Editing a minibinder against a Flavobacterium receiver domain

The target was a response regulator receiver domain-containing protein from Flavobacterium, possibly just one domain of the full protein. Its binding site combined a largely hydrophobic helical surface with neighboring loops.

Target sequence: MKKHIFIIDDDPISIIILKKNLELIAISEEIVTFSNGKDAFNHLEKEYLKNEQYVIFLDINMPEMNGWEFLNKVEHLITSQNTSIYLLTSSINKADMEKAKQFLLIEKYLSKPICKEVLIEIKEKNKL

Starting design, a 63-residue minibinder: MKGLSRKEREKILGKKLNKAQKSYIRILKKMKKQKGFTEQEEKDLFELFKEYVEDVTDEYLNN

Predicted complex (target, then binder):
């Protein structure tokens, strides 16, 4: 089964930190990055396959299409059966934590940068 | 770069570097507020930032 790892974040340093940490825990899958939600949505709209696995690291705070708007747009396109989304924020807050629980696609709501131990848990859960 | 002049590539590079610097400063400030943030972690973050700057500069000016 083909496995995809996407990072959707407009912050170039956040992207590099996450990519480096994924590589350090021996992730061998290709990591594809998108600097905005629209490009990520357009890619999924064209290329998403229900028989392939997707692990998506999604930042909430992006210009134009934030993480919540992205989630609303993909909700009818992708499914939690083969896609796990890790919603990322610079600062955890209770309102967003409760909002995240309303999305079946969201596996966890996490603070950036994600520590190595949590990334190892994500790797094991998704069999990466 | 696809059909871009040197001047256009330099302008795009300048925007990318400015954004990266603002991001680096913001992330560093957040990490320094975390208990257990070490001097080695600060050095590691700076090296990642430096690698990004070098890679982007090479992409837009040397290739």
């Amino acid at each position: 089964m083909k496995k995809h790892i996407f990072i959707i974040d407009d912050d170039p340093i956040s992207i590099i930190i996450l990519k480096k940490n994924l590589e350090l825990i021996a992730i061998s899958e290709e990591i594809v990055t998108f600097s905005n939600g629209k490009d990520a949505f357009n890619h999924l709209e064209k290329e998403y396959l229900k028989n392939e696995q997707y692990v998506i690291f999604l930042d909430i705070n992006m210009p134009e299409m934030n993480g919540w708007e992205f989630l609303n747009k993909v909700e009818h396109l992708i499914t939690s059966q083969n896609t796990s989304i890790y919603l990322l924020t610079s600062s955890i807050n209770k309102a967003d934590m409760e909002k995240a629980k309303q999305f079946l696609l969201i596996e966890k709501y996490l603070s950036k940068p994600i520590c190595k131990e949590v990334l190892i848990e994500i790797k094991e859960k998704n069999k990466l | 770069m696809k059909g871009l002049s040197r001047k256009e590539r330099e302008k795009i590079l300048g925007k990318k570097l400015n954004k990266a610097q603002k991001s680096y400063i913001r992330i560093l400030k957040k990490m320094k507020k975390q208990k257990g943030f070490t001097e080695q972690e600060e050095k590691d973050l700076f090296e990642l930032f430096k690698e990004y700057v070098e890679d982007v500069t090479d992409e837009y000016l040397n290739n």

On the target, helices supplied Pro12, Ile13, Ser14, Ile16, Ile17, Lys20 and Glu117 to the site, while loops supplied Asp11, Ser90, Lys112, Pro113, Ile114 and Cys115. The binder faced them with two helices. All structures and binding effects described here came from modelling and scoring interfaces, not from measurement. Each variant was compared with the parent, meaning the best design up to that point.

The first variant changed serine 23 to tyrosine. In the binder's first helix, Ser23 had hydrogen-bonded to the target's Asp11 and rested against Ile13. The result was a large predicted loss, and the complex could not be modelled with confidence. Both residues carry a hydroxyl, but tyrosine holds it at the far end of a bulky ring, which probably did not fit so close to the target.

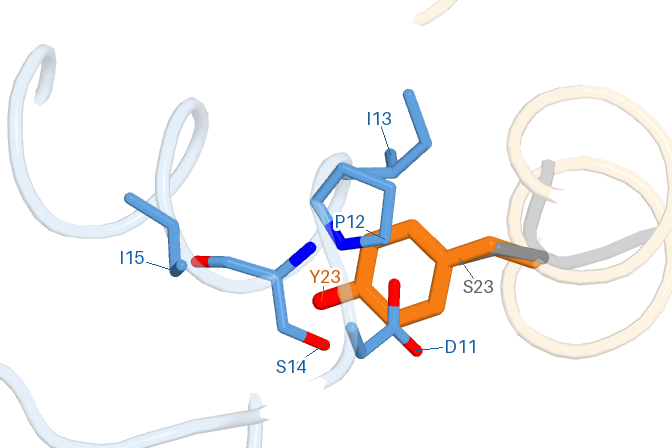
Serine 23 to tyrosine, overlaid on the parent's pose near target Asp11 and Ile13, with the old side chain gray, the new one orange and target residues blue. Each close-up shows one of several predicted models, with close polar atoms joined by dashes; the text goes by what most predictions agree on, which may be fewer bonds.

One turn along that helix, arginine 26 to lysine altered a residue that formed a salt bridge with the target's Asp11. Predicted binding was about the same. Lys26 kept the positive charge but made no lasting contact with the target, suggesting that the bridge had contributed little. Exposed ion pairs often do, because water competes for both partners.

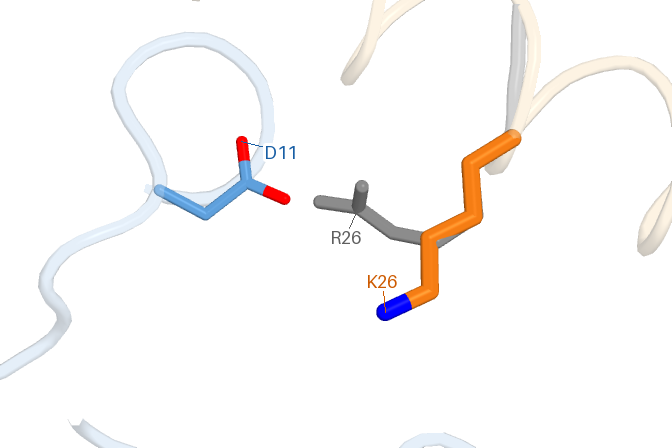
Arginine 26 to lysine, with the target's Asp11.

Lysine 19 to tyrosine, also in the first helix, replaced a side chain that had both a salt bridge and a backbone hydrogen bond with the target's Asp10. The variant was level with the parent by the score. Tyr19 hydrogen-bonded to Asp10 and lay against Asp10, Asp11 and Pro12, so added packing may have offset the missing charge.

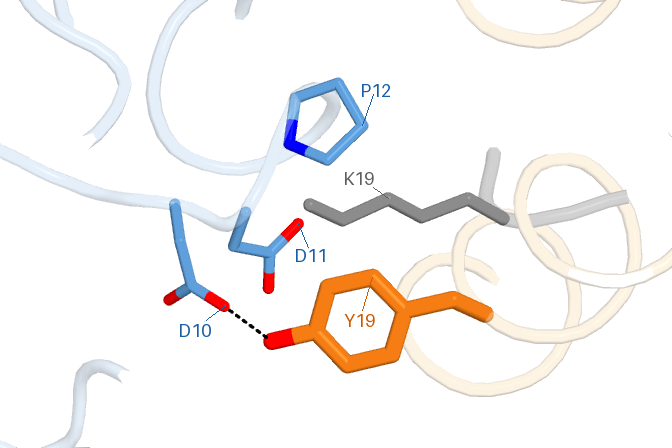
Lysine 19 to tyrosine, beside target Asp10, Asp11 and Pro12.

The binder's Ile27 sat in the first helix against the target's Ile13 and Ile17. Changing isoleucine 27 to serine was predicted to diminish binding sharply. No reliable binding arrangement emerged. A small polar side chain would cover much less of those isoleucines, so the edit likely removed an important piece of the hydrophobic interface.

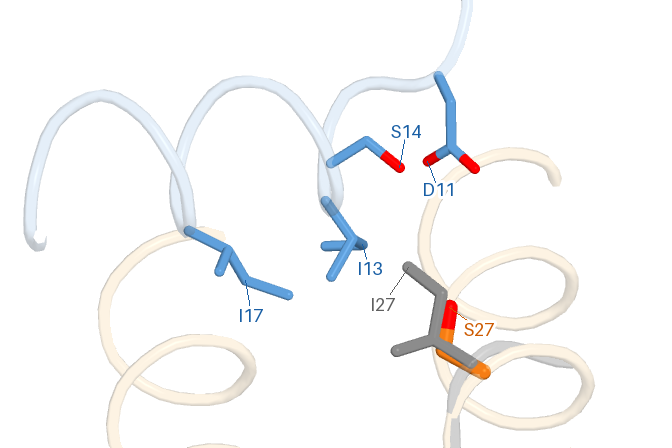
Isoleucine 27 to serine, overlaid on the parent's pose near target Ile13, Ser14 and Ile17.

In the second helix, leucine 48 to methionine edited a residue that leaned on the target's Ile16 and Lys20. This brought no clear predicted gain or loss. Met48 kept the Lys20 contact and met Ile17 in place of Ile16, apparently trading one nonpolar contact for another of similar value.

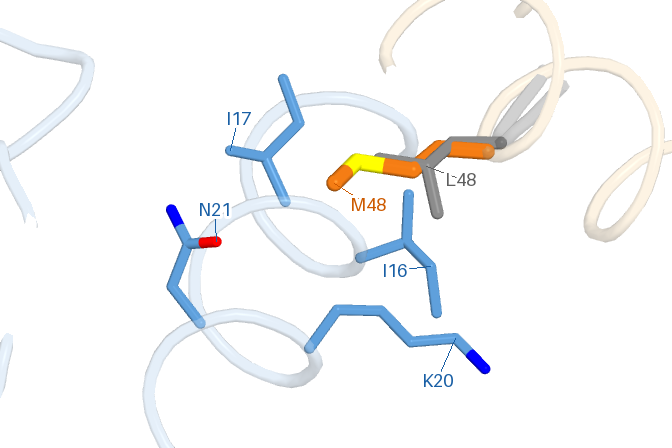
Leucine 48 to methionine, with target Ile16, Ile17 and Lys20.

Serine 23 to asparagine revisited the binder position that touched the target's Asp11 and Ile13. It gave a far poorer predicted binder, whose placement on the target was uncertain. Asparagine can donate hydrogen bonds and is much smaller than tyrosine, yet it still outsizes serine. Together, the two edits suggested a tight space where hydrogen-bonding ability alone was insufficient.

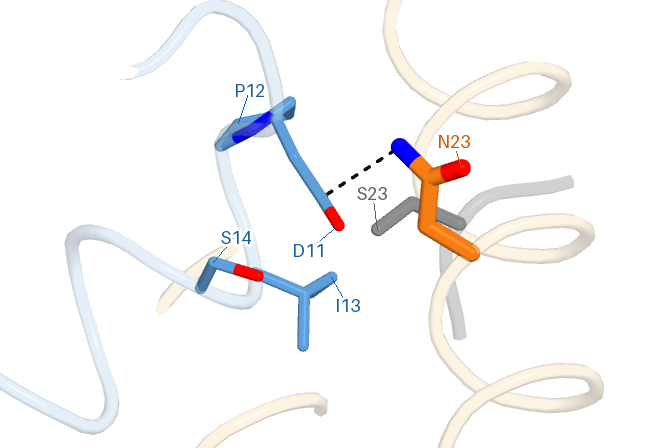
Serine 23 to asparagine, near target Asp11, Pro12, Ile13 and Ser14.

Tyrosine 52 to methionine changed a second-helix residue whose ring covered the target's Pro12, Ile13 and Ile16. The variant was greatly inferior by the score, and the model found no dependable way to dock it. Methionine is hydrophobic, but its narrow, flexible chain probably could not replace a broad, rigid ring on this patch.

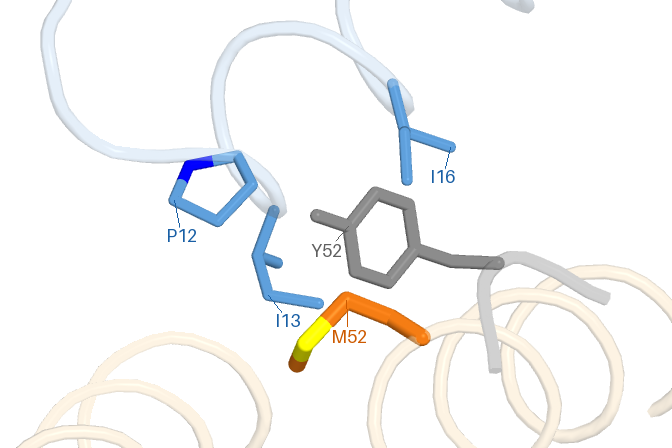
Tyrosine 52 to methionine, with target Pro12, Ile13 and Ile16.

Next came glutamate 41 to serine, at a second-helix position with no consistent target contact. The edit was predicted to boost binding greatly, and this variant became the parent. Ser41 made no regular contact either. Elsewhere, the binder's Gln34 gained a hydrogen bond to the backbone of target Pro113. The binder's Lys19 lost its hydrogen bond to the Asp10 backbone, and its Lys30 lost those to Ser111 and the Lys112 backbone. These shifts did not clearly explain so large a gain, although removing a charge may have let the binder settle differently.

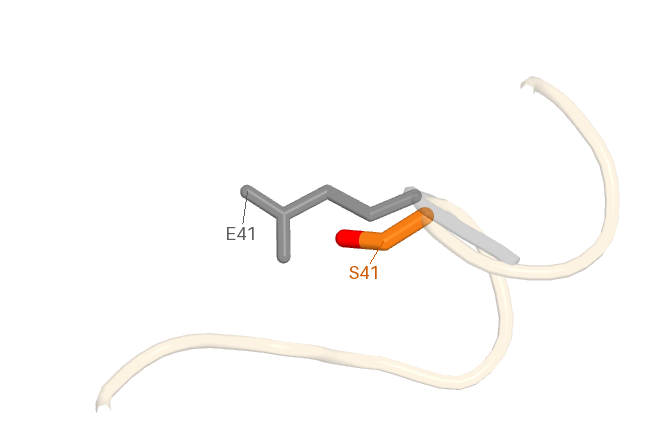
Glutamate 41 to serine, with the old binder overlaid on the new pose and no target residue near enough to draw.

With Ser41 in place, leucine 45 to phenylalanine enlarged a second-helix side chain that touched the target's Ile17. The variant was superior by the score and became the parent, now carrying both edits. Phe45 reached Ile13 as well as Ile17. Around it, the binder's Phe49 gained contact with Ile13, its Ile27 exchanged Ile17 for Ser14, and its Met31 left Pro113. The larger ring likely covered the target's isoleucines more fully, with its neighbors adjusting around it.

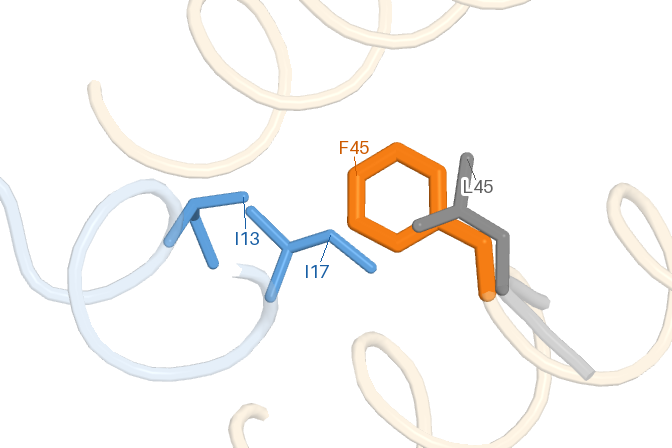
Leucine 45 to phenylalanine, with target Ile13 and Ile17.

Glutamine 34 to aspartate altered the loop between the binder's helices, where Gln34 hydrogen-bonded to the backbone of target Pro113 and lay against Cys115. It produced a predicted loss. Asp34 only grazed Cys115, though the binder's Lys30 regained its bond to the Lys112 backbone. Proline's backbone offers only a carbonyl oxygen for hydrogen bonding, and the shorter, charged aspartate has no donor for it, which may explain the loss.

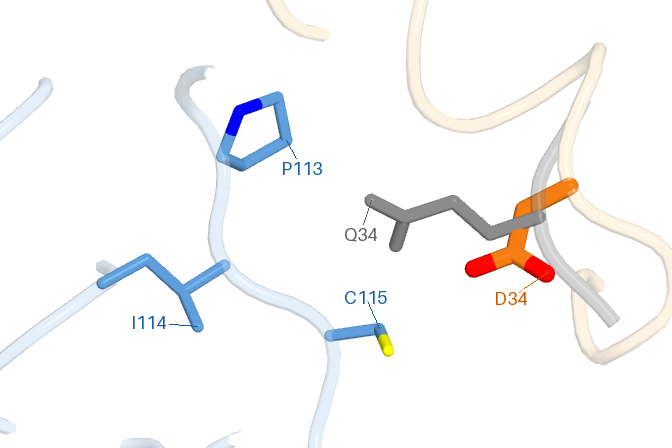
Glutamine 34 to aspartate, beside target Pro113, Ile114 and Cys115.

By this stage the binder's Ile27 nestled against the target's Ile13, Ser14 and Pro113. Isoleucine 27 to glutamate made a much poorer predicted binder. Glu27 touched Ile17 but brought its negative charge close to the target's Asp11, and the binder's Gln34 came away from Cys115. Repulsion probably added to the problem shared with serine here, the loss of a hydrophobic side chain from a mostly nonpolar setting.

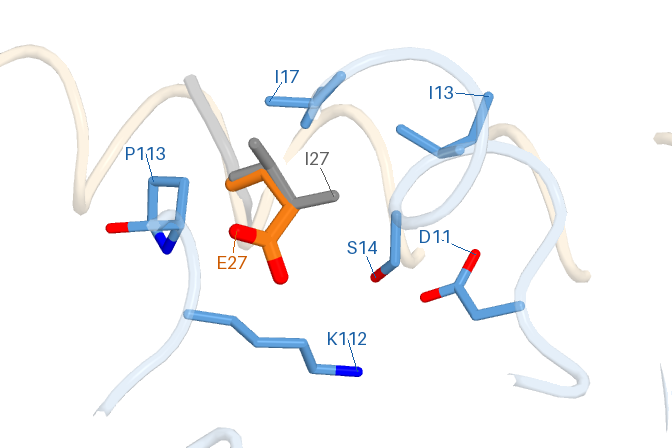
Isoleucine 27 to glutamate, among target Asp11, Ile13, Ser14, Ile17 and Pro113.

Glutamine 34 to valine put a branched, nonpolar residue at the binder position that contacted target Pro113 and Cys115. Binding was predicted to diminish substantially. Val34 held no contact with the target, and the binder's Ile27 also lost Pro113. Valine has neither glutamine's reach nor its hydrogen-bond donor, so this end of the interface seemed to loosen.

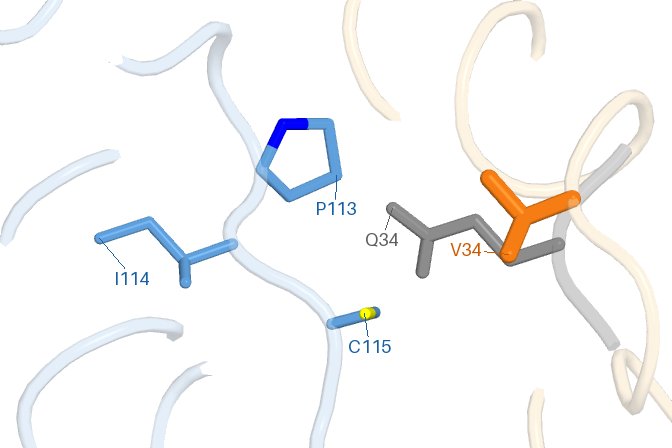
Glutamine 34 to valine, near target Pro113, Ile114 and Cys115.

Serine 23 to tyrosine was then tried in the updated parent, where Ser23 still bonded to the target's Asp11 and touched Ile13. It was far inferior by the score. Once again there was no trustworthy model of the complex, suggesting that the edits in the second helix had made no room for a ring here.

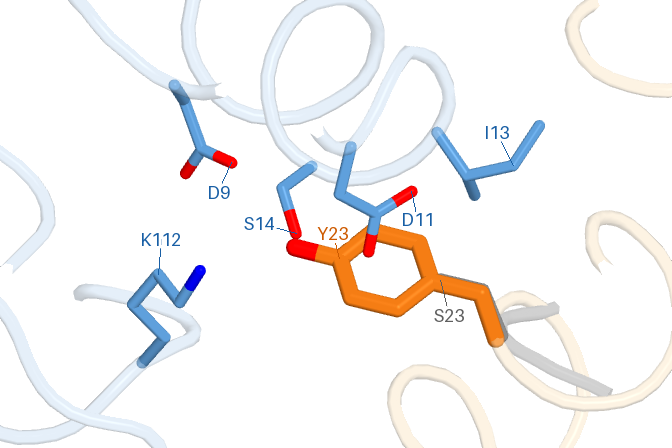
Serine 23 to tyrosine, overlaid on the parent's pose near target Asp9, Asp11, Ile13, Ser14 and Lys112.

Glutamine 34 to threonine placed a short polar residue where the parent reached the target's Pro113 backbone and Cys115. A large predicted loss followed. Thr34 formed no persistent contact, although its hydroxyl can donate a hydrogen bond. All three replacements were shorter than glutamine and lost the backbone bond, so length probably mattered along with polarity.

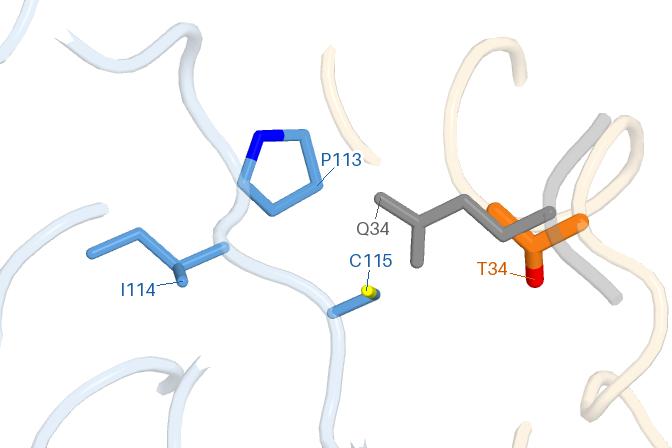
Glutamine 34 to threonine, near target Pro113, Ile114 and Cys115.

Tyrosine 52 to phenylalanine removed the hydroxyl from the binder ring lying over target Pro12, Ile13 and Ile16. Predicted binding was essentially unchanged, and Phe52 kept the same partners. Set beside the methionine variant, this suggested that the ring did the work and the hydroxyl was dispensable.

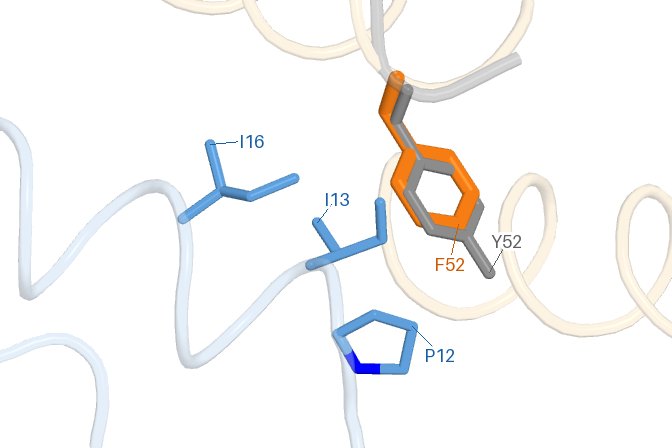
Tyrosine 52 to phenylalanine, with target Pro12, Ile13 and Ile16.

Arginine 26 to lysine was also repeated in this parent, which retained the salt bridge to the target's Asp11. The score hardly distinguished the two designs. Lys26 lost the bridge and merely brushed the target's Ser90, again implying that this ion pair was optional.

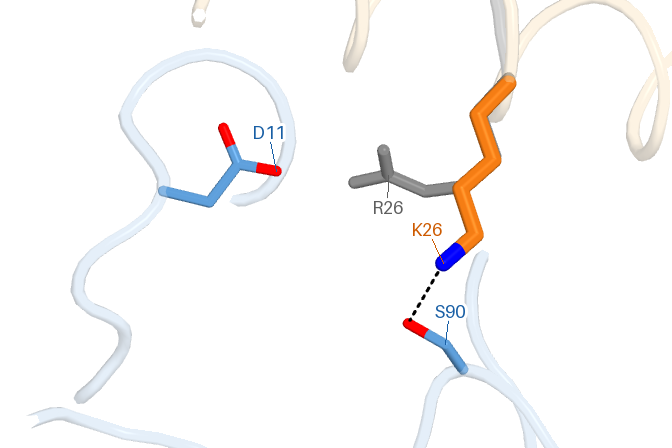
Arginine 26 to lysine, with target Asp11 and Ser90.

Phenylalanine 49 to tyrosine added a hydroxyl to a second-helix ring that touched the target's Ile13. The variant was a comparable predicted binder. Tyr49 kept only a faint contact with Ile13, so this position probably played a supporting part in covering that residue.

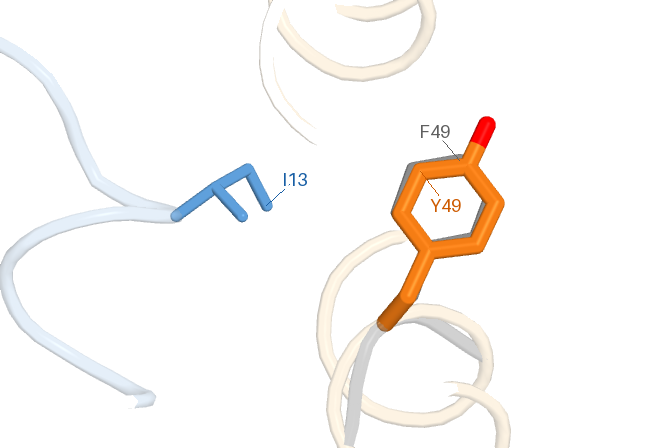
Phenylalanine 49 to tyrosine, beside the target's Ile13.

Leucine 48 to alanine trimmed the binder side chain resting on target Ile16 and Lys20. It was predicted neither to boost nor to diminish binding appreciably. Ala48 scarcely reached Ile16, but the binder's Asp44 now lay against target Lys20 and Leu24, and its Met31 returned to Pro113. These contacts may have compensated. As with methionine, the position appeared forgiving.

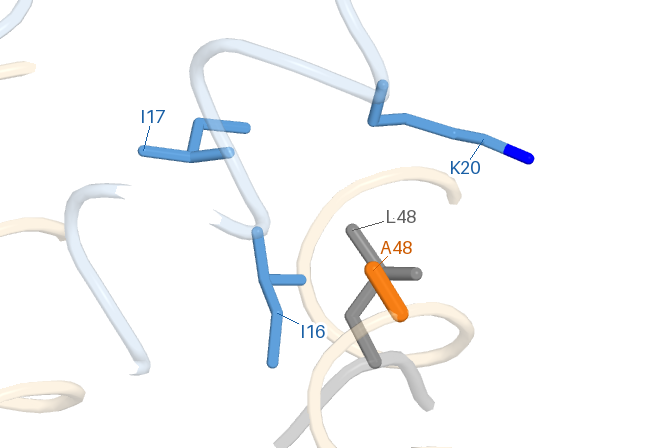
Leucine 48 to alanine, with target Ile16, Ile17 and Lys20.

Arginine 26 to isoleucine removed the positive charge from the binder residue paired with the target's Asp11. The variant roughly matched the parent by the score. Ile26 had no stable contact with the target, which extended the lesson from lysine: neither the bridge nor the charge seemed necessary.

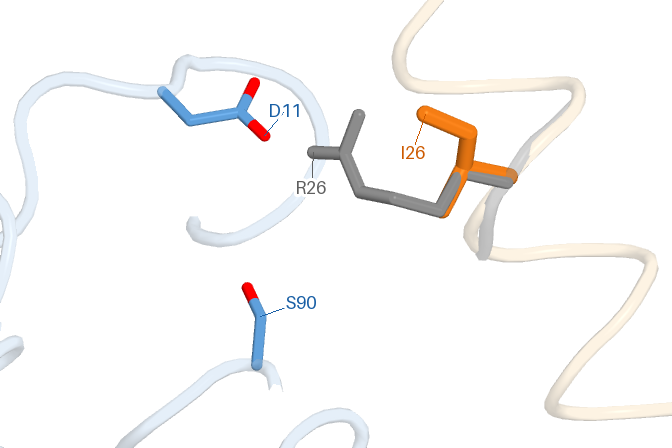
Arginine 26 to isoleucine, with target Asp11 and Ser90.

The best design overall carried two edits, glutamate 41 to serine and leucine 45 to phenylalanine. It was a far better predicted binder than the starting design, and its interface was modelled with confidence.

Final design: MKGLSRKEREKILGKKLNKAQKSYIRILKKMKKQKGFTEQSEKDFFELFKEYVEDVTDEYLNN

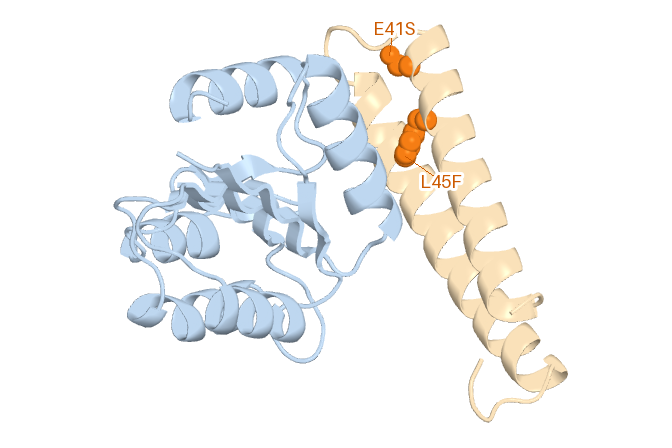
The whole final complex, with the target pale blue, the binder pale orange and the side chains that differ from the start as orange spheres.

For this target, the predictions favored hydrophobic cover over its Pro12, Ile13, Ile16 and Ile17, with Ile13 at the center. On the binder, that meant isoleucine at position 27, phenylalanine over leucine at 45, and an aromatic ring, either tyrosine or phenylalanine, at 52. They also favored two well-fitted polar residues: a small serine at 23 to meet the target's Asp11, and a long glutamine at 34 to reach its Pro113 backbone and Cys115. Serine was strongly preferred to glutamate at binder position 41, for reasons the contacts left unclear.

Binder positions 19, 26, 48 and 49 tolerated the edits tried, and the salt bridges to the target's Asp10 and Asp11 each appeared expendable. The predictions argued against larger side chains at binder position 23, shorter ones at 34, giving up the ring at 52, and polar residues at 27, including a negative charge that would sit beside the target's Asp11.